The target was a DUF5615 family PIN-like protein from Halovivax, or possibly one domain of it: MTTPPLLLDEHVPRVLEHTFDSSGYETVRADERFEPGTDDEQLFAWCRANGHVLCSNDRDFVSMAEGHDHAGVLLYTDQAWVRTHPRDVLNTVDYVVAEFGSAGLDGQIVWLEAWRDAR

The starting binder was a nanobody of 126 residues: DVQLVESGGGLVQAGGSLRVSCAASGRTPGLSAMGWFRQAPGKEREFVAAISLVDDETYYADSVKGRFTISRDSAKNTVYLQMNSLKPEDTAVYYCAADRSALSLSNLSPSKFKYWGQGTQVTVSS

Predicted complex (target, then binder):
Amino acid sequence: MTTPPLLLDEHVPRVLEHTFDSSGYETVRADERFEPGTDDEQLFAWCRANGHVLCSNDRDFVSMAEGHDHAGVLLYTDQAWVRTHPRDVLNTVDYVVAEFGSAGLDGQIVWLEAWRDAR
Amino acid sequence: DVQLVESGGGLVQAGGSLRVSCAASGRTPGLSAMGWFRQAPGKEREFVAAISLVDDETYYADSVKGRFTISRDSAKNTVYLQMNSLKPEDTAVYYCAADRSALSLSNLSPSKFKYWGQGTQVTVSS
């Protein structure tokens, strides 16, 4: 399975970042790559140009991604799930990536909780 | 893949109420939004109401706000549209729609929904 590189929002827990890393995902943290105050349009443009899928807990990205080309967005709202069951989150992301296949996640905004029980 | 089946349509007098339902089956994991559109003869399919399957947020077309209520039963993968204070202008085929993308205001157009039901006729007589 070919894994897309991920850009992780600053609020994504380090435990999830490490879980992705150890499974073979390339990860970049937004707060380490970009200066504070970088607007979301610049962040989306970078993700599109570099093929990174954005991972975030910020629902505002649904609205912000509208009308812009992007390489995909993975959203979650269940903070406890992500912090306490990062391997389950990883398995969910693996399932989503596999289901979208060679077409990838371009232009897709996916709620991870919607896929949580699919596997 | 995903099958959507509407039921509950029929003939009702103006001022009356009707409840339509939509059951989703097949490969339903990943559905994040479900909703209702309607189409009267000679008109374009128009948005009626939608609900997020992740957080239960609801959205309504202005023409139905205060009269229609969308709800769901997550245990049954079923979405309901309760239609009250019906008017002859509500006469249409009502279609259930679903999609795996996150719900937003721009995602409320028909072109943003991948899965569709066959429709159920609602006729409101004056």
């Amino acid at each position: 399975m070919t894994t897309p590189p991920l850009l992780l929002d600053e609020h994504v827990p380090r435990v999830l970042e490490h879980t992705f890393d150890s499974s073979g995902y390339e990860t970049v943290r937004a707060d380490e790559r970009f200066e504070p105050g970088t607007d979301d349009e610049q962040l989306f443009a970078w993700c599109r140009a570099n093929g990174h899928v954005l991972c975030s807990n910020d629902r505002d990205f649904v609205s912000m991604a509208e009308g812009h080309d992007h390489a995909g967005v993975l959203l979650y709202t269940d903070q406890a799930w992500v912090r306490t069951h990062p391997r389950d989150v990883l398995n969910t992301v693996d399932y989503v990536v596999a289901e979208f296949g060679s077409a990838g996640l371009d232009g897709q905004i996916v709620w991870l909780e919607a896929w949580r029980d699919a596997r | 893949d995903v099958q959507l089946v509407e039921s509950g349509g029929g003939l009702v007098q103006a001022g009356g109420s009707l409840r339509v339902s939509c059951a989703a089956s097949g490969r339903t994991p990943g559905l994040s939004a479900m909703g209702w559109f309607r189409q009267a003869p000679g008109k374009e399919r128009e948005f009626v109401a939608a609900i997020s399957l992740v957080d239960d947020e609801t959205y309504y077309a202005d023409s139905v706000k205060g009269r229609f209520t969308i709800s769901r039963d997550s245990a049954k993968n079923t979405v309901y549209l309760q239609m009250n204070s019906l008017k002859p202008e509500d006469t249409a085929v009502y279609y259930c729609a679903a999609d795996r993308s996150a719900l937003s205001l721009s995602n409320l157009s028909p072109s943003k929904f991948k899965y569709w039901g066959q429709g159920t006729q609602v006729t409101v007589s004056s």

The site spanned a helical stretch of the target bearing Arg59, Val62 and Glu66, a strand from Gln108 to Trp111, and further helices carrying Tyr95, Glu99, Ala114 and Trp115. The nanobody's CDR1 loop lay by Glu99 and Ala114, CDR2 by Arg59 and Trp111, and CDR3 along the strand and beside Glu66. Numbering runs sequentially along each chain rather than following an antibody scheme, and all edits were in the binder. Every structure and binding change described here was computed by a predictive model, not measured.

## Mutant 1: Ser106Asp

Ser106 in CDR3 formed a hydrogen bond with the target's Glu66. Our calculations indicated that Ser106Asp disfavored complex formation. The aspartate found no lasting partner, probably because a hydrogen-bond donor had given way to a negative charge facing another carboxylate.

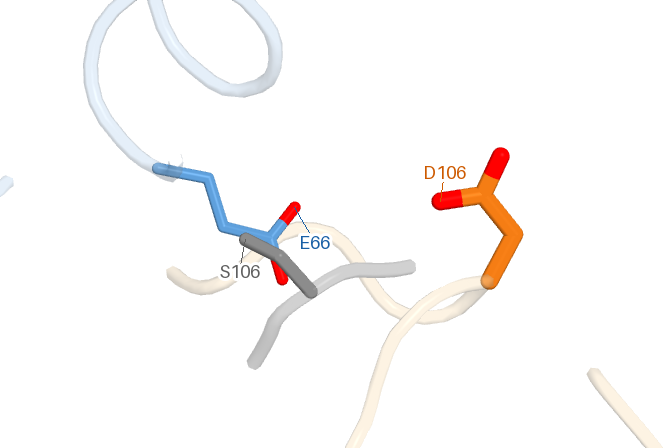
Ser106Asp near the target's Glu66, with the old binder laid onto the new pose, the old side chain gray, the new one orange and target residues blue. The close-ups each come from a single predicted structure, whose polar contacts are dashed; some don't hold up in repeat predictions, and the text doesn't count them.

## Mutant 2: Pro29Val/Arg100Ile/Ala102Met

Pro29 in CDR1 rested against the target's Ala118. In CDR3, Arg100 lay on the target's Trp115, while Ala102 nestled among its Val62, Ile109 and Trp111 and shared a backbone hydrogen bond with Ile109. The combination was expected to lower affinity. No reliable pose emerged. Methionine may have crowded the alanine's niche, but the three effects could not be separated.

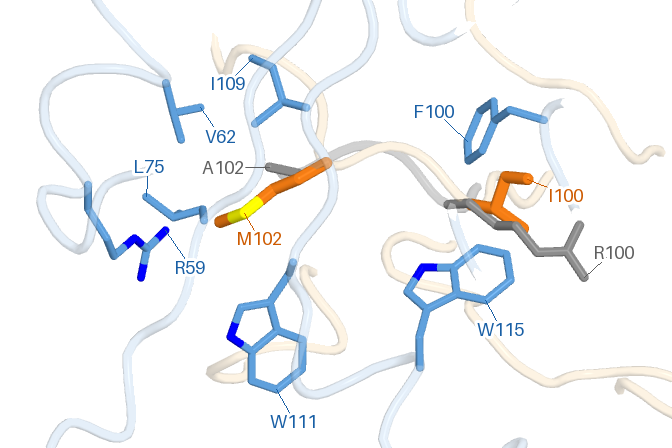
Ala102Met and Arg100Ile, with target residues including Val62, Ile109, Trp111 and Trp115.

## Mutant 3: Leu31Lys/Arg100Glu/Leu103Gly

Leu31 in CDR1 grazed the target's Ala114, Leu103 in CDR3 grazed its Arg59 and Val62, and Arg100 leaned on its Trp115. This mutant's affinity was estimated to be far below that of the starting design, still the best so far. It could not be placed with confidence. Glutamate is a poorer partner than arginine for an aromatic face, and glycine may have loosened CDR3.

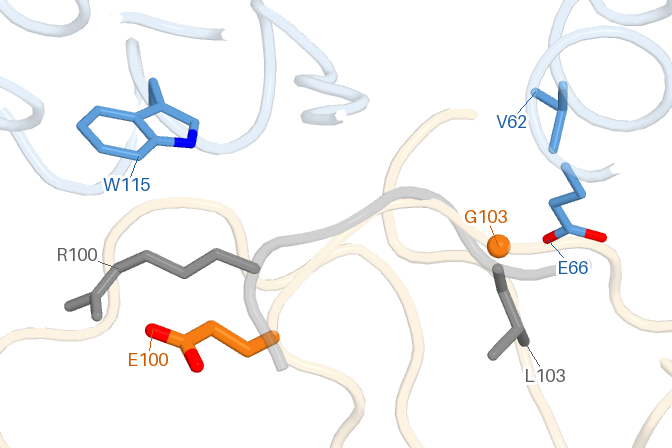
Leu103Gly and Arg100Glu, with the target's Val62, Glu66 and Trp115.

## Mutant 4: Lys114Leu

The binder's Lys114, in CDR3, had no persistent contact with the target. Our calculations indicated that Lys114Leu favored complex formation, and the edit was carried forward.

The leucine also stayed clear of the target, but contacts shifted elsewhere. The binder's Pro29 moved from target Ala118 to Tyr95 and Trp115, and its Leu103 gained a backbone hydrogen bond to target Arg59. Its Glu57 lost a salt bridge to Arg59, and its Ser104 a hydrogen bond to target Glu66. The benefit was presumably indirect, perhaps through loop shape.

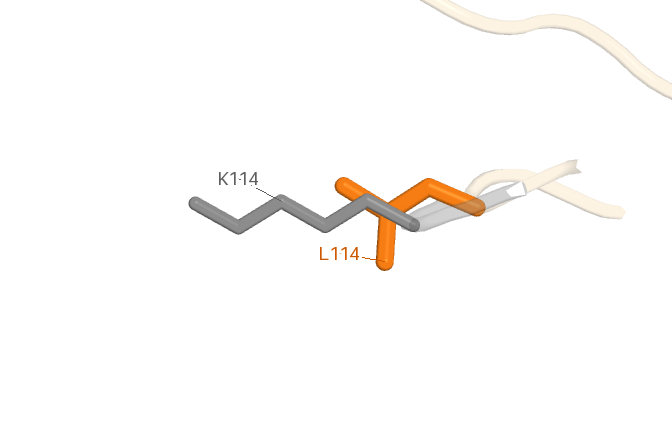
Lys114Leu, with no target residue close enough to be drawn.

## Mutant 5: Pro29Trp/Tyr59Trp/Ala102Val

Pro29 now sat against the target's Tyr95 and Trp115, the binder's Tyr59 in CDR2 hydrogen-bonded to the target's Arg59, and Ala102 occupied its niche by the strand. These edits were expected to lower affinity sharply. The model found no dependable pose. All three side chains had grown, so crowding was plausible, though its location was unknown.

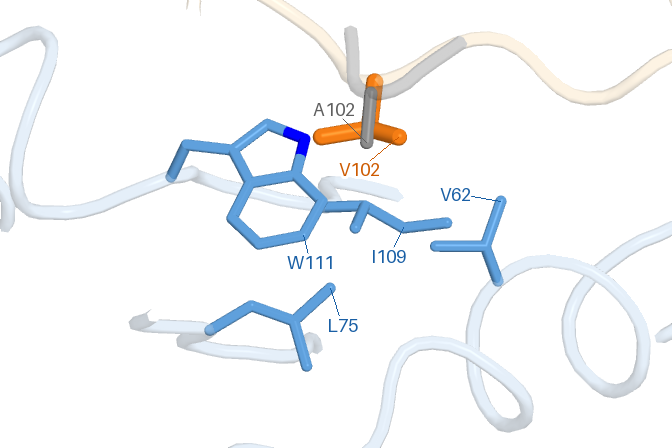
Ala102Val among the target's Val62, Leu75, Ile109 and Trp111.

## Mutant 6: Pro29Tyr/Arg100Trp/Asn107Lys

Pro29 and Arg100 both touched the target's Trp115, Pro29 also met its Tyr95, and Asn107 in CDR3 hydrogen-bonded to its Glu66. The mutant's estimated affinity was far lower than that of the best design so far.

The new tyrosine hydrogen-bonded to Tyr95 and reached Ala118, and the new tryptophan lay on Trp115. The lysine, despite its complementary charge, did not engage Glu66. The binder's Tyr59 and Leu103 lost their hydrogen bonds to target Arg59, suggesting that local gains had come at the expense of the overall fit.

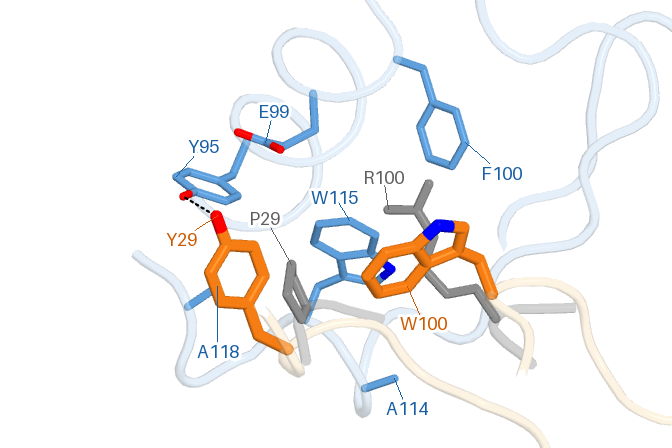
Pro29Tyr and Arg100Trp, with target residues including Tyr95, Trp115 and Ala118.

## Mutant 7: Ala33Thr/Ser101Asn/Leu105Asp

Ala33 in CDR1 and Leu105 in CDR3 had no regular target partners, and Ser101 only brushed the target's Ile109. Our calculations indicated that these edits strongly favored complex formation, and all three joined Lys114Leu in the best design so far.

Asn101 hydrogen-bonded to the target's Gln108 and the backbone of Ile109. Thr33 made no lasting contact, Asp105 skimmed target Ser63, and the binder's Tyr59 lost its hydrogen bond to target Arg59. An amide, able to both donate and accept hydrogen bonds, suited the strand's edge and offered the most visible explanation, although no edit was tested alone.

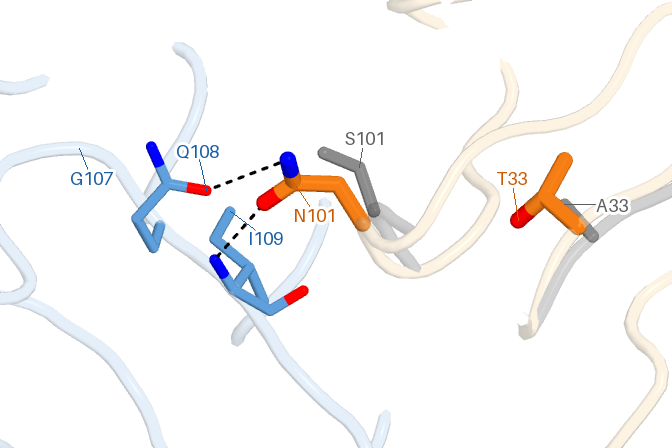
Ser101Asn and Ala33Thr, with the target's Gly107, Gln108 and Ile109.

## Mutant 8: Gly30Lys

Gly30 in CDR1 made a backbone-to-backbone hydrogen bond with the target's Ala114. Gly30Lys was expected to reduce affinity greatly. No trustworthy pose remained. So close an approach probably left little room for a side chain, or required a backbone shape that glycine adopts most easily.

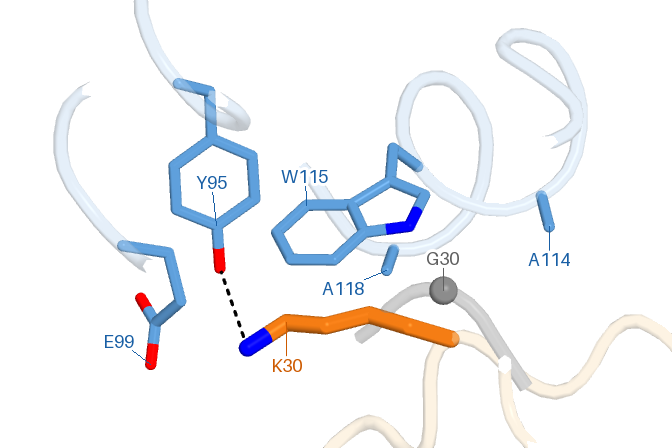
Gly30Lys, with target residues including Ala114, Trp115 and Ala118.

## Mutant 9: Val54Ile

Val54 in CDR2 packed against the target's Trp111 and Glu113. The Val54Ile mutant's affinity was estimated to be close to that of the best design so far, and valine was retained. Isoleucine kept those contacts and also reached target Ala114. The site apparently had room for the extra carbon but gained little from it.

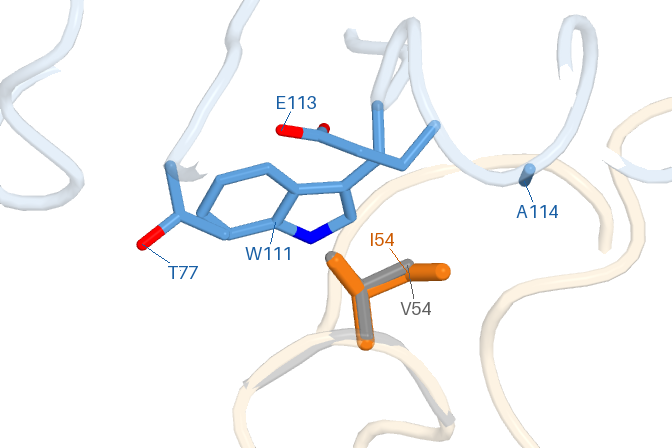
Val54Ile beside the target's Thr77, Trp111, Glu113 and Ala114.

## Mutant 10: Ser52Arg/Asp55Leu/Ser104Asn

In CDR2, Ser52 lightly touched the target's Arg59 and Trp111, while Asp55 formed a salt bridge with the former and rested on the latter. Ser104 in CDR3 lay against target Val62. Our calculations indicated that the edits strongly disfavored complex formation.

Asn104 hydrogen-bonded to the target's Ser63 and Glu66, and Leu55 stayed on Trp111. However, the salt bridge from position 55 was gone, and Arg52 brought a positive charge close to Arg59. These electrostatic costs probably dominated, even though the binder's Glu57 now paired with Arg59.

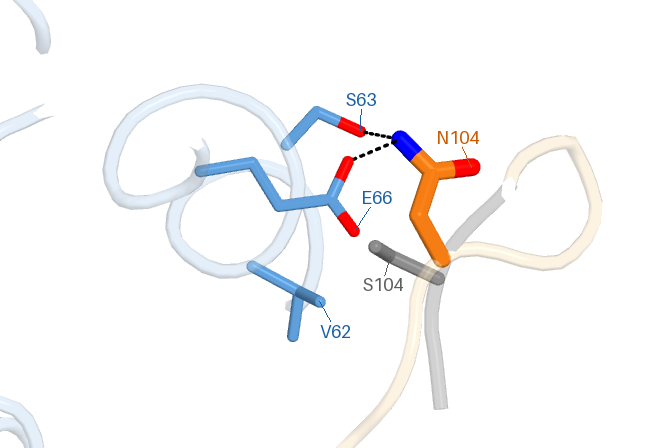
Ser104Asn beside the target's Val62, Ser63 and Glu66.

## Mutant 11: Arg27Lys/Tyr59Phe/Ala102Gly

Arg27 in CDR1 made a salt bridge with the target's Glu99 and a hydrogen bond with its Tyr95. The binder's Tyr59 grazed target Arg59, and Ala102 sat against the strand. A large fall in affinity was expected for this combination.

Lys27 kept only the salt bridge, and Phe59 still grazed Arg59. Gly102 preserved the backbone hydrogen bond but lost the packing against target Val62, Ile109 and Trp111. Removing the methyl group may have left a cavity and a more flexible loop.

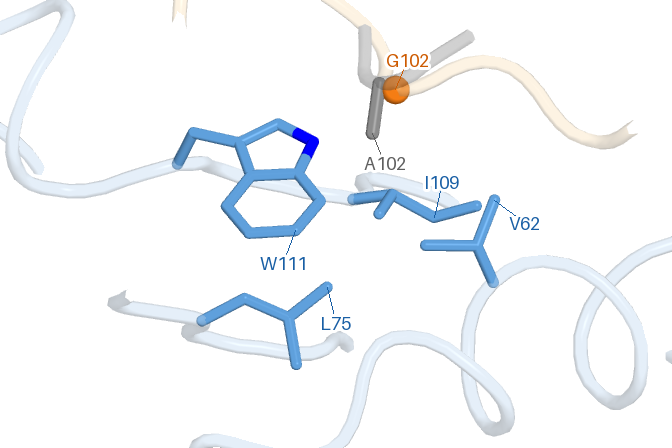
Ala102Gly among the target's Val62, Leu75, Ile109 and Trp111.

## Mutant 12: Val54Ile/Arg100Thr/Asn101Ser

Val54 touched the target's Trp111 and Glu113, Arg100 its Trp115, and Asn101 its Gln108 and Ile109. The estimated affinity of this mutant fell below that of the best design so far.

Ile54 again reached target Ala114. Thr100 lost Trp115, Ser101 held the Ile109 backbone but not Gln108, and the binder's Arg27 lost its salt bridge to target Glu99. Since Val54Ile alone had appeared neutral, the shortened CDR3 side chains were the likelier cause.

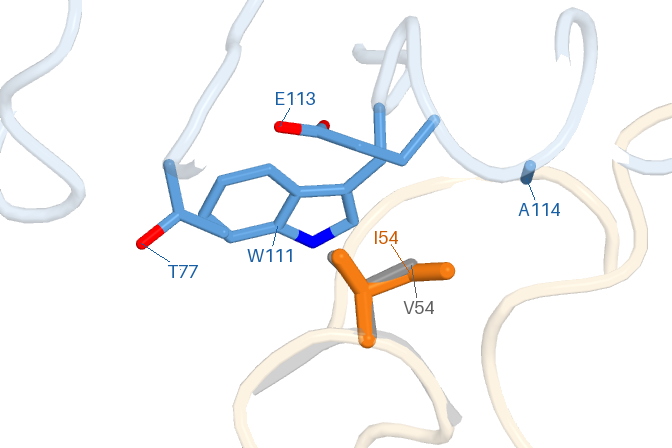
Val54Ile with the target's Thr77, Trp111, Glu113 and Ala114.

## Mutant 13: Pro29Gln/Ser32Ala/Asn101Phe

Pro29 lay on the target's Tyr95 and Trp115, Ser32 in CDR1 skimmed its Trp111 and Ala114, and Asn101 hydrogen-bonded to its strand. Our calculations indicated that these edits disfavored complex formation. Gln29 traded Tyr95 for target Ala118, Ala32 behaved much like serine, and Phe101 merely brushed target Ile109. A phenyl ring could not replace the amide's hydrogen bonds, which may account for part of the decline.

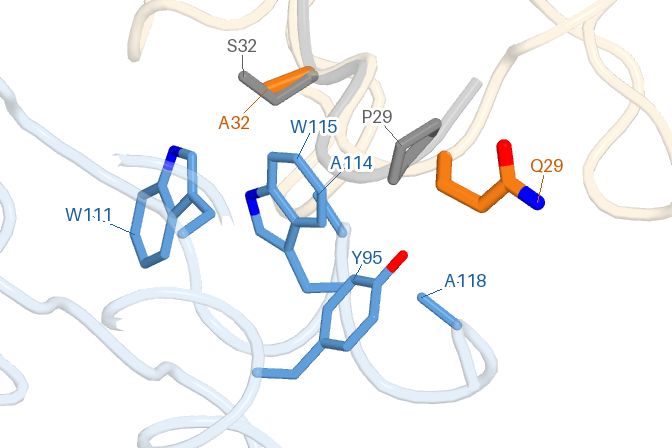
Pro29Gln and Ser32Ala, with the target's Tyr95, Trp111, Ala114, Trp115 and Ala118.

## Mutant 14: Val54Thr/Arg100Lys/Asn107Phe

Val54 met the target's Trp111 and Glu113, Arg100 rested on its Trp115, and Asn107 now only grazed its Glu66. The edits were expected to lower affinity.

Thr54 kept Trp111 but not Glu113, Lys100 stayed on Trp115, and Phe107 found no partner. The binder's Ser104 and Ser106 gained hydrogen bonds to Glu66. These mixed changes gave no clear explanation, although threonine's hydroxyl may have suited its surroundings less well than valine's methyl.

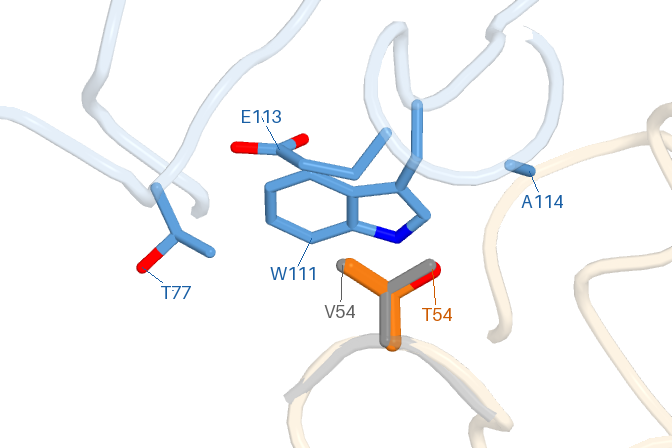
Val54Thr beside the target's Thr77, Trp111, Glu113 and Ala114.

## Mutant 15: Arg27Lys

Arg27 engaged the target's Glu99 and Tyr95. With Arg27Lys alone, estimated affinity stayed near that of the best design so far, and arginine was kept. Lysine maintained the salt bridge without the Tyr95 hydrogen bond, while the binder's Pro29 exchanged Tyr95 for target Ala118. Positive charge therefore seemed sufficient here, which pointed to Ala102Gly or Tyr59Phe as the liability in mutant 11.

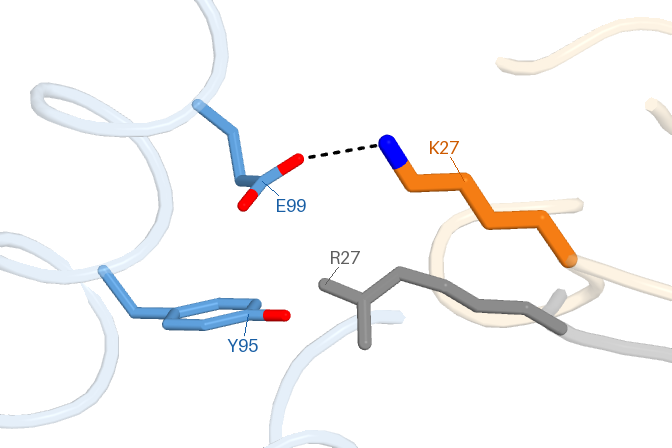
Arg27Lys with the target's Tyr95 and Glu99.

## Mutant 16: Asp55Tyr

Asp55 paired with the target's Arg59 and leaned on its Trp111. Our calculations indicated that Asp55Tyr strongly disfavored complex formation. Tyrosine packed against both residues but could form no salt bridge, and the binder's Leu103 lost its backbone hydrogen bond to Arg59. As in mutant 10, the binder's Glu57 paired with Arg59 instead, apparently without making up for the missing aspartate.

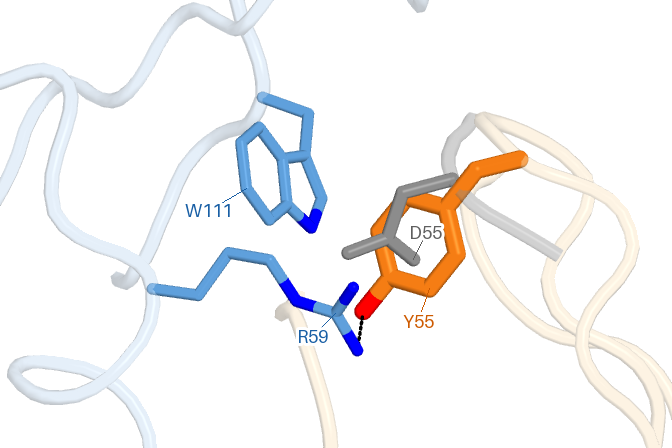
Asp55Tyr with the target's Arg59 and Trp111.

## The resulting design

Mutant 7 was the best overall, with a confidently modelled interface and predicted binding far stronger than at the start. It carried Ala33Thr/Ser101Asn/Leu105Asp/Lys114Leu: DVQLVESGGGLVQAGGSLRVSCAASGRTPGLSTMGWFRQAPGKEREFVAAISLVDDETYYADSVKGRFTISRDSAKNTVYLQMNSLKPEDTAVYYCAADRNALSDSNLSPSKFLYWGQGTQVTVSS

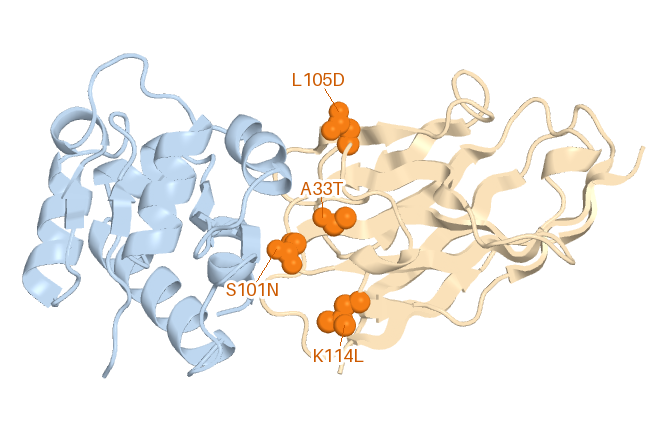
The final complex, with the target pale blue, the binder pale orange and side chains that differ from the start shown as orange spheres.

The predictions favored a binder with close backbone contacts, from Gly30 to target Ala114 and from Ala102 to target Ile109, flanked by matched charges. Single edits supported glycine at binder position 30, aspartate at 55 facing target Arg59, arginine or lysine at 27 facing target Glu99, and valine or isoleucine at 54 against target Trp111. Leucine was preferred to lysine at binder position 114, away from the interface.

Combined edits suggested, less directly, alanine at binder position 102, asparagine at 101 along the target's strand, and Pro29 and Arg100 against the target's Trp115. The predictions argued against a negative charge at 106 near the target's Glu66, uncharged replacements for Asp55 and a long side chain at 30. More tentatively, they discouraged positive charge beside the target's Arg59 and added bulk at binder positions 29 and 102.